# Reshaping a minibinder for a nucleoside diphosphate kinase-like protein

We begin with a 64-residue minibinder that lays the first of its three helices against our target, a nucleoside diphosphate kinase-like domain-containing protein from Actinomycetes.

The starting design: MKYKDMSPEQREELWKIIRFAYPVTEEDLAEVFGLDPEDLDDGPLTEEQEERLGQKWLDRFQAQ

The target: MRICWTTLPGFALPARCDLSPSTHALVKPDGVARGLSGAVVSALRGAGLDVEAVGSFRLRAADARRWLPEKADEPDGAATLAYLCEGPVELLAVRGEDAIRRTLAVKRRLRAELGCGERRNVMHCPETLGERDHERAVFAELLGRRTAR

Modelled complex:
């Protein structure tokens, strides 16, 4: 007897989508404010990836520090954390073959085409499995608290 | 909060978070939710099953 993912409510995913490699992308406050979320989604899908919008939210300072604890030790870290909290961000679930590497390539391209400096550079995505797992936990906890309120 | 009192929009939001954070296999559903694999079939969840699973996740998020 098999448990079937497609029988769960709210899943519009194909059977076995959870077996596909996965990552995420976060449209940064500048990207959201400039209306670039659609361009990010289109670029990811153009790279052969499946994309689902998970939610929009504003980071609190504590959440940003939990997400990026190493920024406390960097010269511009406080400014980076403050920037990330300036406005809403949009979290995108990303699935497909080689998802981390392909999403990273899309990030680098979009930053080169559309970014405005080091910090206001459209989107973020994890570079490693460790970053992905850490960030996934931070963002899910944040969104879960909001939904359960 | 009770899952049964959630709107369809709230329920969709919940399941998007679950799909995102917990890329759950069939084994994970049995282990994490305490459901026997025989209780899940190829069809959609019954309303009772959906409420039971949804409530378990809500309780988990509320305990954080």
């Amino acid at each position: 007897m098999r448990i079937c993912w497609t029988t769960l409510p709210g899943f519009a995913l194909p059977a076995r989508c959870d077996l596909s490699p996965s990552t995420h992308a976060l449209v940064k406050p500048d990207g959201v404010a400039r209306g670039l979320s659609g361009a990010v989604v289109s670029a990811l899908r153009g790279a052969g990836l499946d994309v689902e919008a998970v939610g929009s939210f504003r980071l609190r300072a504590a959440d940003a520090r939990r997400w990026l604890p190493e920024k406390a030790d960097e010269p511009d870290g406080a400014a980076t954390l403050a920037y990330l909290c300036e406005g809403p961000v949009e979290l995108l679930a990303v699935r497909g073959e080689d998802a981390i590497r392909r999403t990273l390539a899309v990030k680098r391209r979009l930053r080169a085409e559309l970014g405005c400096g080091e910090r206001r550079n459209v989107m973020h995505c994890p570079e490693t499995l460790g970053e992905r797992d850490h960030e996934r936990a931070v963002f899910a906890e944040l969104l879960g608290r909001r939904t359960a309120r | 909060m009770k899952y049964k009192d959630m709107s369809p929009e709230q329920r969709e939001e919940l399941w998007k978070i679950i799909r995102f954070a917990y890329p759950v296999t069939e084994e994970d559903l049995a282990e994490v939710f305490g459901l026997d694999p025989e209780d899940l079939d190829d069809g959609p969840l019954t309303e009772e099953q959906e409420e039971r699973l949804g409530q378990k996740w809500l309780d988990r998020f509320q305990a954080q």

From helix 1, the binder's Phe20 nestles among target His24, Val54, Leu91, Ala93 and Arg136. Beside it, Arg19 pairs with target Glu52, and Trp15 rests on target Phe11. Helix 3 meets target Gly144 and Ala148, while the binder's Leu29 and Leu40 touch target Ile3.

All structures and outcomes here come from a structure prediction model, and none is measured. We compare each mutant with the parent sequence, meaning the best design so far. Residues are the binder's unless labelled as the target's.

## 1. Tyr3Gln/Ala30Gln

Our first mutant, Tyr3Gln/Ala30Gln, is computed to be unfavorable. Neither Tyr3, in the opening loop, nor Ala30, in helix 2, has a stable contact with the target, yet the mutant cannot be placed reliably. The contacts do not tell us why.

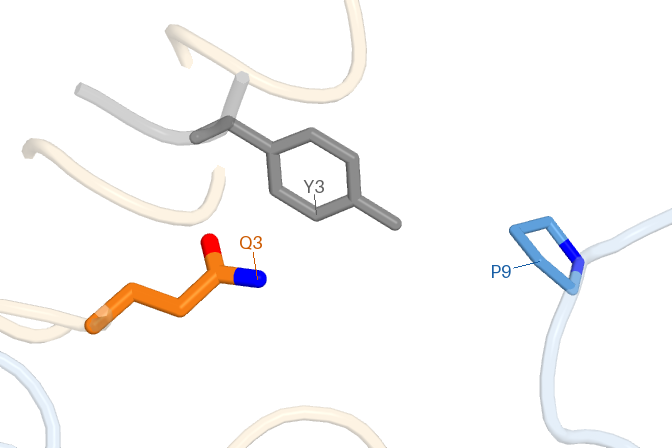
Tyr3Gln overlaid on the parent pose near target Pro9, with the old side chain gray, the new one orange and the target blue. Here and below, any dashes link polar atoms that lie close in one sampled model; a bond that most other predictions lack is treated as absent in the text.

## 2. Tyr22Leu/Leu29Phe/Leu40Val

Tyr22Leu/Leu29Phe/Leu40Val comes out about neutral, so we keep the parent sequence. The binder shifts, and positions 29 and 40 leave target Ile3. The new side chains only graze the target, Leu22 at its Leu19, Phe29 at its Leu13 and Pro14, and Val40 at its Arg16.

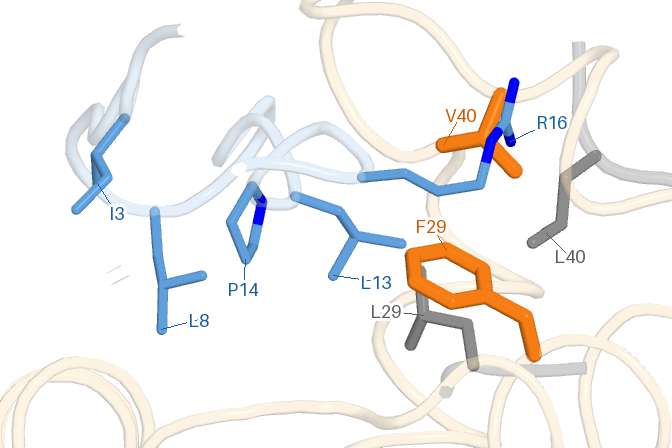
Leu29Phe/Leu40Val with target Ile3, Leu13, Pro14 and Arg16.

## 3. Lys16Arg/Phe20Gln

In helix 1, Lys16Arg/Phe20Gln is computed to be strongly unfavorable. Lys16 only brushes the target, whereas Phe20 fills a largely hydrophobic pocket. The mutant has no dependable placement, plausibly because a polar amide substitutes poorly for the ring, although we cannot separate the two replacements.

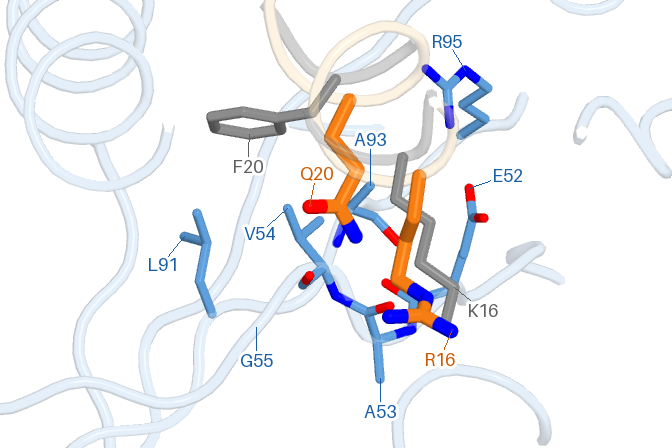
Lys16Arg/Phe20Gln overlaid on the parent pose, with target Glu52, Val54, Leu91 and Ala93.

## 4. Val24Asp

The single replacement Val24Asp is computed to be favorable, and we carry it forward. Neither side chain at this loop position holds a steady target contact, so the benefit may be indirect. Nearby, Phe20 gains packing against target Phe139 and Ala140 while giving up target Ala93.

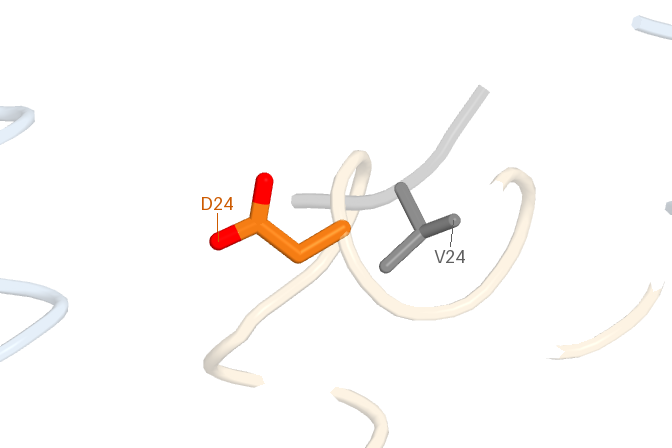
Val24Asp, with the earlier binder overlaid on the new pose and no target residue near enough to draw.

## 5. Tyr22Ile/Asp41Ser

For Tyr22Ile/Asp41Ser the computed effect is favorable, and both enter the parent sequence. Ile22 packs against target Trp5, as tyrosine does in the preceding design, and loop position 41 moves its faint contact from target Ile3 to Cys4. Phe20 regains target Ala93 but loses a backbone hydrogen bond to target Arg136. A compact hydrophobic side chain may suit the tryptophan better, but either replacement could be responsible.

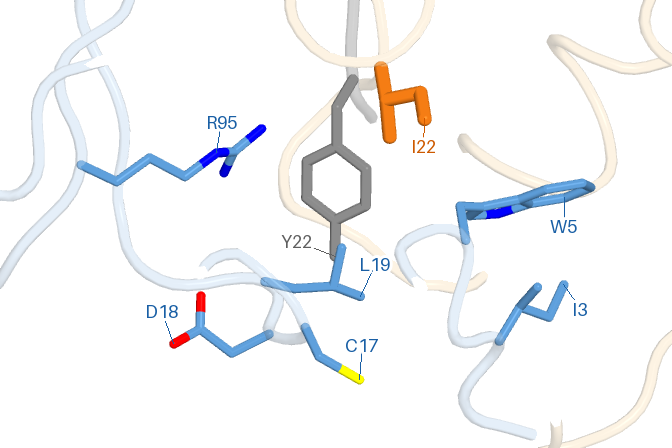
Tyr22Ile with target Ile3, Trp5, Leu19 and Arg95.

## 6. Ala21Val/Asp28Asn/Glu50Gln

Next is Ala21Val/Asp28Asn/Glu50Gln, computed to be unfavorable. Val21 packs against target Ala140, but position 50 in helix 3 lets go of target Pro9, and position 28 has no regular partner either way. The binder also shifts, breaking a salt bridge that Asp24 by now makes with target Arg136. These losses may outweigh the added packing.

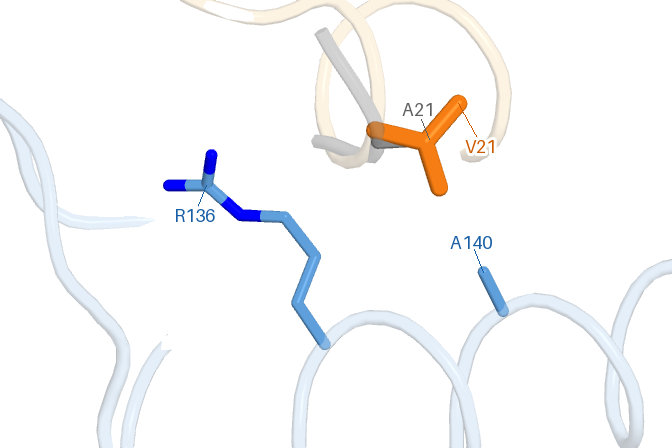
Ala21Val with target Arg136 and Ala140.

## 7. Phe20Asn/Pro23Tyr

Phe20Asn/Pro23Tyr is computed to be highly unfavorable. No reliable arrangement emerges. Asparagine is probably too short and polar for the pocket that Phe20 occupies, though replacing Pro23, which skims target Leu19 and Arg136, could also loosen the loop after helix 1.

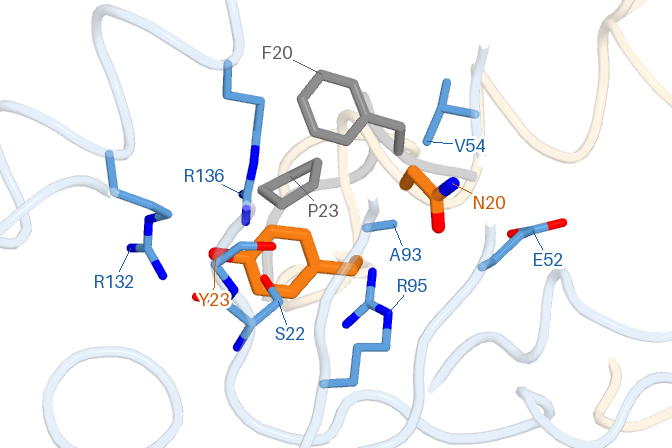
Phe20Asn/Pro23Tyr overlaid on the parent pose, with target Ser22, Val54, Ala93 and Arg136.

## 8. Glu12Val/Arg19Glu

With Glu12Val/Arg19Glu, the prediction is unfavorable. Arg19 has a salt bridge to target Glu52 and a backbone hydrogen bond to target Arg95. In the shifted mutant, Glu19 touches target Trp5 but puts a negative charge near that same glutamate, making repulsion a likely contributor. Val12 merely grazes target Thr7.

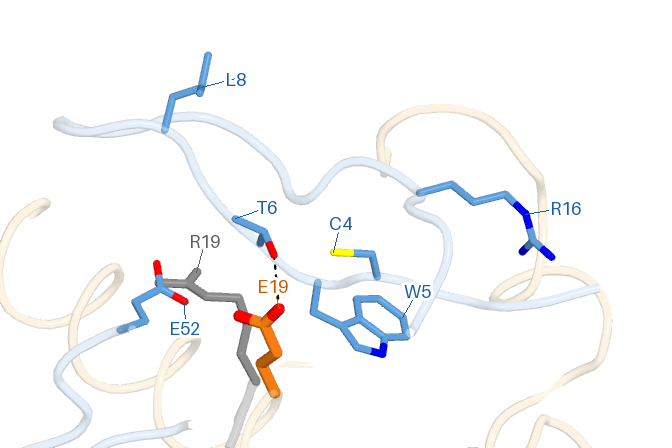
Arg19Glu with target Trp5, Leu8 and Glu52.

## 9. Leu40Tyr

On its own, Leu40Tyr is computed to be roughly neutral and is not retained. Leucine in this loop touches target Ile3 and Trp5, and tyrosine keeps only the former. Gly43 also loses its backbone hydrogen bond to target Thr7, so this edge of the interface seems to tolerate some rearrangement.

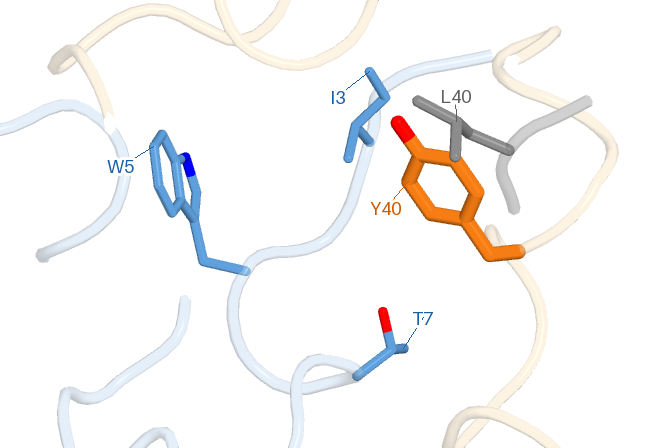
Leu40Tyr with target Ile3, Trp5 and Thr7.

## 10. Arg19Pro/Asp24Tyr/Leu29Phe

The computed effect of Arg19Pro/Asp24Tyr/Leu29Phe is severely unfavorable. In the parent sequence, Arg19 pairs with target Glu52, Asp24 pairs with target Arg95, Arg132 and Arg136, and Leu29 lies against target Ile3, Trp5 and Leu19. The mutant removes both charges and puts proline into a helix, any of which could explain why its placement becomes uncertain.

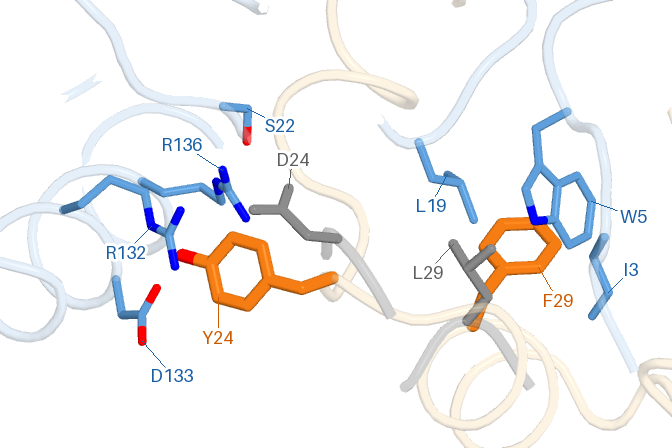
Asp24Tyr/Leu29Phe overlaid on the parent pose, with target Trp5, Ser22, Arg132 and Arg136.

## 11. Ala21Val/Glu26Ser/Leu40Tyr

Ala21Val/Glu26Ser/Leu40Tyr is computed to be strongly favorable and becomes our parent sequence. The binder repositions, with loop residue 26 leaving target Arg2 to hydrogen-bond with target Asp133, an acid that glutamate would probably repel. Tyr40 lies on target Trp5 and Leu8. New backbone hydrogen bonds link Phe20 and Val21 to target Arg136, and Pro23 to target Ser22.

We have seen Ala21Val in an unfavorable mutant and Leu40Tyr in a neutral one. That makes serine a tempting explanation, but it is not tested alone, so the credit belongs to the combination.

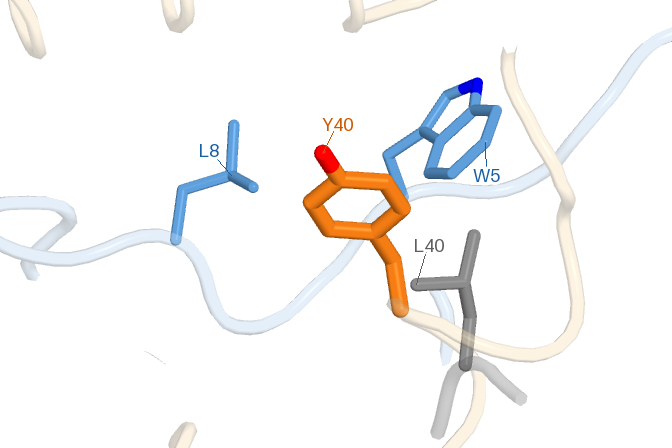
Leu40Tyr with target Trp5 and Leu8, the earlier binder overlaid on the new pose.

## 12. Glu13Asp/Phe33Ile

Glu13Asp/Phe33Ile gives a sharply unfavorable prediction. Position 13 stays in light contact with target Thr147. Phe33, in helix 2, covers target Ala137, Ala140 and Glu141, whereas Ile33 ends up at target Leu8 as the binder moves. A broad ring may cover that helical surface better than a branched side chain.

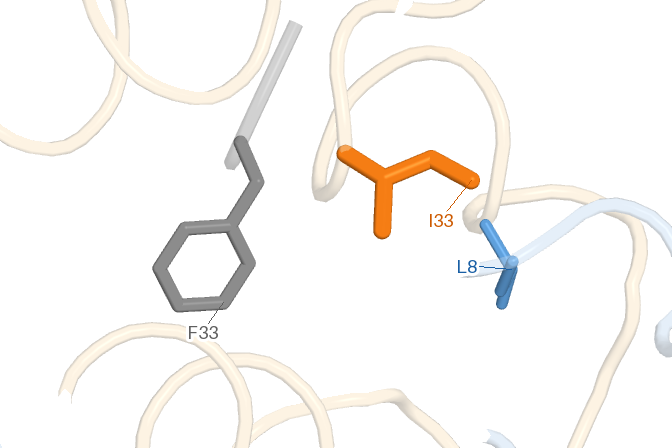
Phe33Ile with target Leu8, the earlier binder overlaid on the new pose.

## 13. Trp15Leu/Arg60His/Gln62Arg

Now take Trp15Leu/Arg60His/Gln62Arg, which is computed to be very unfavorable. Trp15 rests on target Pro9, and the smaller leucine loses that contact as the binder shifts. In helix 3, position 60 remains unengaged and Arg62 preserves glutamine's contacts with target Ala148. Aromatic rings stack well on proline, so that loss is one plausible cause.

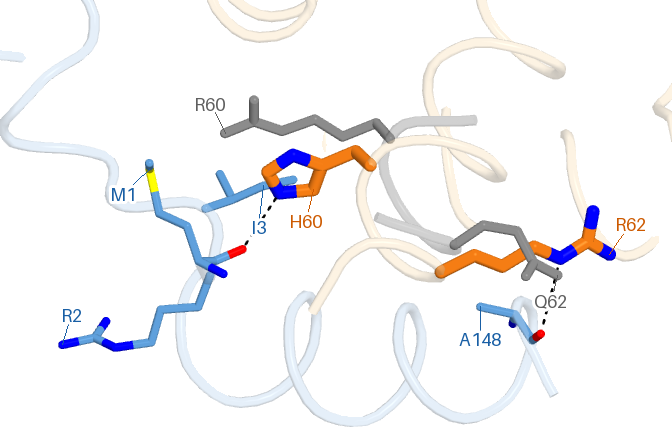
Arg60His/Gln62Arg with target Met1, Arg2, Ile3 and Ala148, the earlier binder overlaid on the new pose.

## 14. Trp15Leu/Leu35Ile/Gln62Arg

For Trp15Leu/Leu35Ile/Gln62Arg, the computed result is strongly unfavorable. The binder moves, position 15 again loses target Pro9, and loop position 35 loses target Trp5. Arg62 still holds target Ala148, but because it accompanies Leu15 both times, we cannot single out the missing tryptophan.

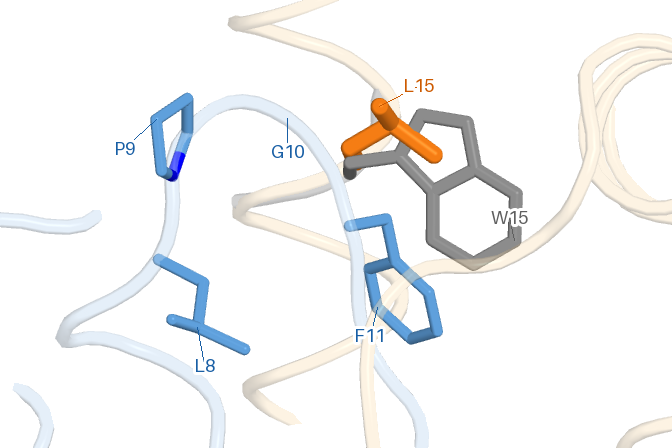
Trp15Leu with target Leu8, Pro9, Gly10 and Phe11.

## 15. Phe33Tyr/Gln62Arg

Phe33Tyr/Gln62Arg is computed to be unfavorable by a wide margin. Tyrosine adds only a hydroxyl, yet position 33 loses its hold on the target helix, perhaps because a polar group is costly to bury against alanines. Arg62 keeps its packing against target Ala148 but loses the hydrogen bond, and it may share the blame.

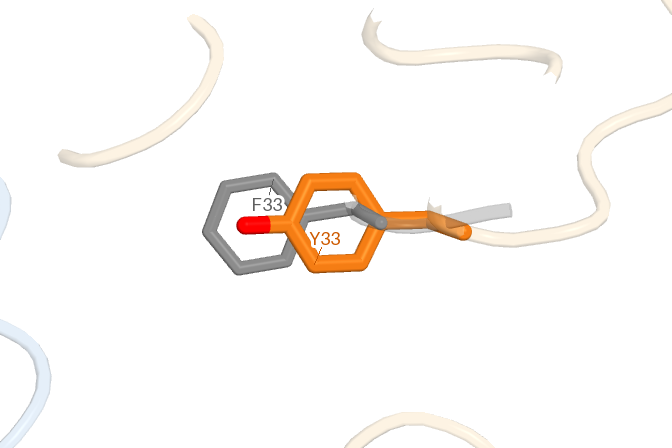
Phe33Tyr, with the earlier binder overlaid on the new pose and no target residue within drawing range.

## 16. Val32Thr/Phe33Tyr

In helix 2, Val32Thr/Phe33Tyr is computed to be highly unfavorable. Thr32 gives up valine's slight contact with target Glu141, and Tyr33 again finds no steady partner. Val21 and Pro23 lose their backbone hydrogen bonds to the target. Seeing this with Gln62 intact strengthens the suspicion that the site prefers phenylalanine.

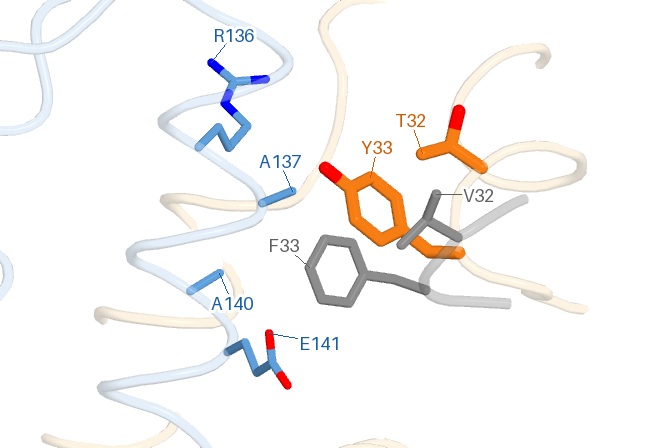
Val32Thr/Phe33Tyr with target Arg136, Ala137, Ala140 and Glu141.

## 17. Glu13Ile/Arg19Asn/Phe20Met

The prediction for Glu13Ile/Arg19Asn/Phe20Met is severely unfavorable. The binder cannot be positioned with confidence. Glu13 is peripheral, but Arg19 lies along the target loop from Leu8 to Phe11 and pairs with target Glu52, and asparagine lacks both its reach and its charge. Methionine keeps position 20 hydrophobic, though it may not fill the pocket as a ring does.

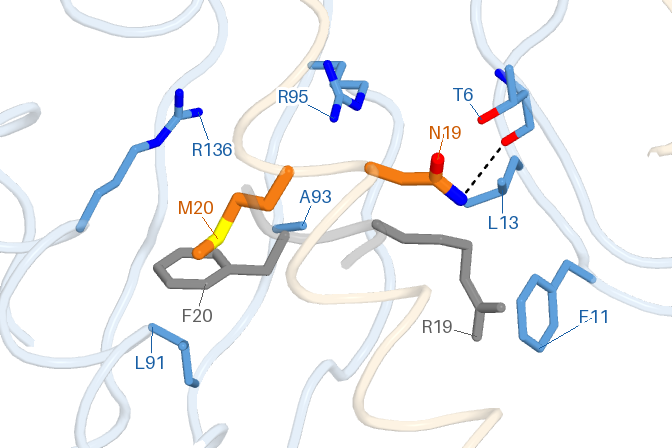
Arg19Asn/Phe20Met with target Phe11, Leu91, Ala93 and Arg136.

## 18. Met1Leu/Ala30Arg/Phe33Ile

Met1Leu/Ala30Arg/Phe33Ile is computed to be very unfavorable. Leu1 keeps methionine's contact with target Ala148, but the binder shifts, bringing Arg30 to target Leu13 and Ala15, and Ile33 to target Trp5 and Leu13. These contacts apparently fail to make up for the lost Phe33 packing and the backbone hydrogen bonds lost at Val21 and Pro23.

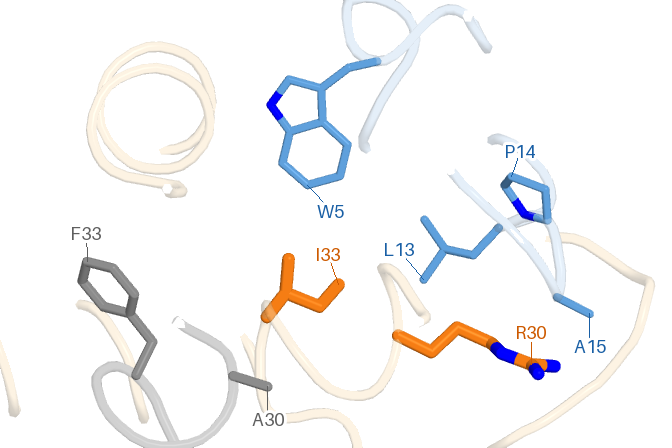
Ala30Arg/Phe33Ile with target Trp5, Leu13 and Ala15, the earlier binder overlaid on the new pose.

## 19. Trp15Tyr/Phe20Gln

With Trp15Tyr/Phe20Gln, the computed outcome is strongly unfavorable. No convincing placement is found. Tyrosine could still offer a ring to target Pro9, so glutamine in the hydrophobic pocket is the likelier cause, although both may contribute.

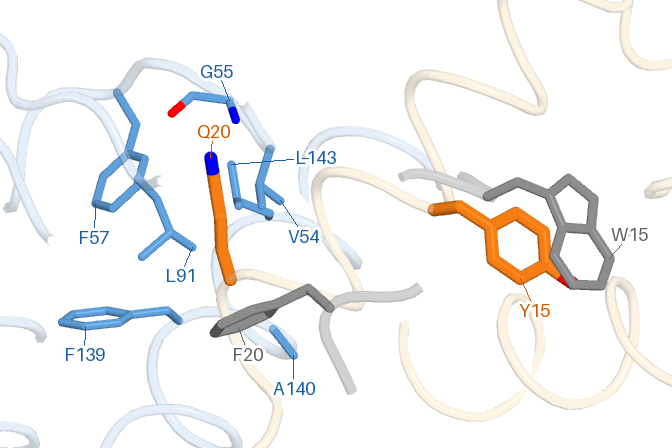
Trp15Tyr/Phe20Gln overlaid on the parent pose, with target Val54, Leu91, Phe139 and Ala140.

## What this target asks of a binder

Our best design is mutant 11, which carries Ala21Val/Tyr22Ile/Val24Asp/Glu26Ser/Leu40Tyr/Asp41Ser. It is computed to be far more favorable than the start, and its interface is predicted with confidence.

Its sequence: MKYKDMSPEQREELWKIIRFVIPDTSEDLAEVFGLDPEDYSDGPLTEEQEERLGQKWLDRFQAQ

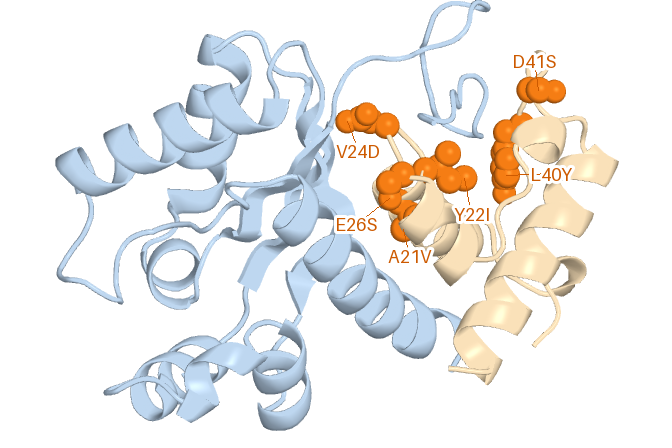
The final complex, with the target pale blue, the binder pale orange and side chains that differ from the start as orange spheres.

The predictions favor phenylalanine at position 20, in the pocket around target Val54, Leu91 and Phe139, and another at 33, against target Ala137 and Ala140. They favor tryptophan at 15 over target Pro9. These preferences are inferred from mutants with several replacements each.

Around that core, they favor matched polar groups: a long, positive side chain at 19 for target Glu52, aspartate at 24 for target Arg2 and Arg132, and serine at 26 for target Asp133. The serine comes with Val21 and Tyr40, in an arrangement where backbone hydrogen bonds tie positions 20 to 24 to the target, while Ile22 and Tyr40 cover target Trp5 and Leu8.

They weigh against polar residues at 20, an acid or proline at 19, and isoleucine or tyrosine at 33. Leucine at 15 and arginine at 62 also deserve caution, since both appear only in strongly unfavorable mutants.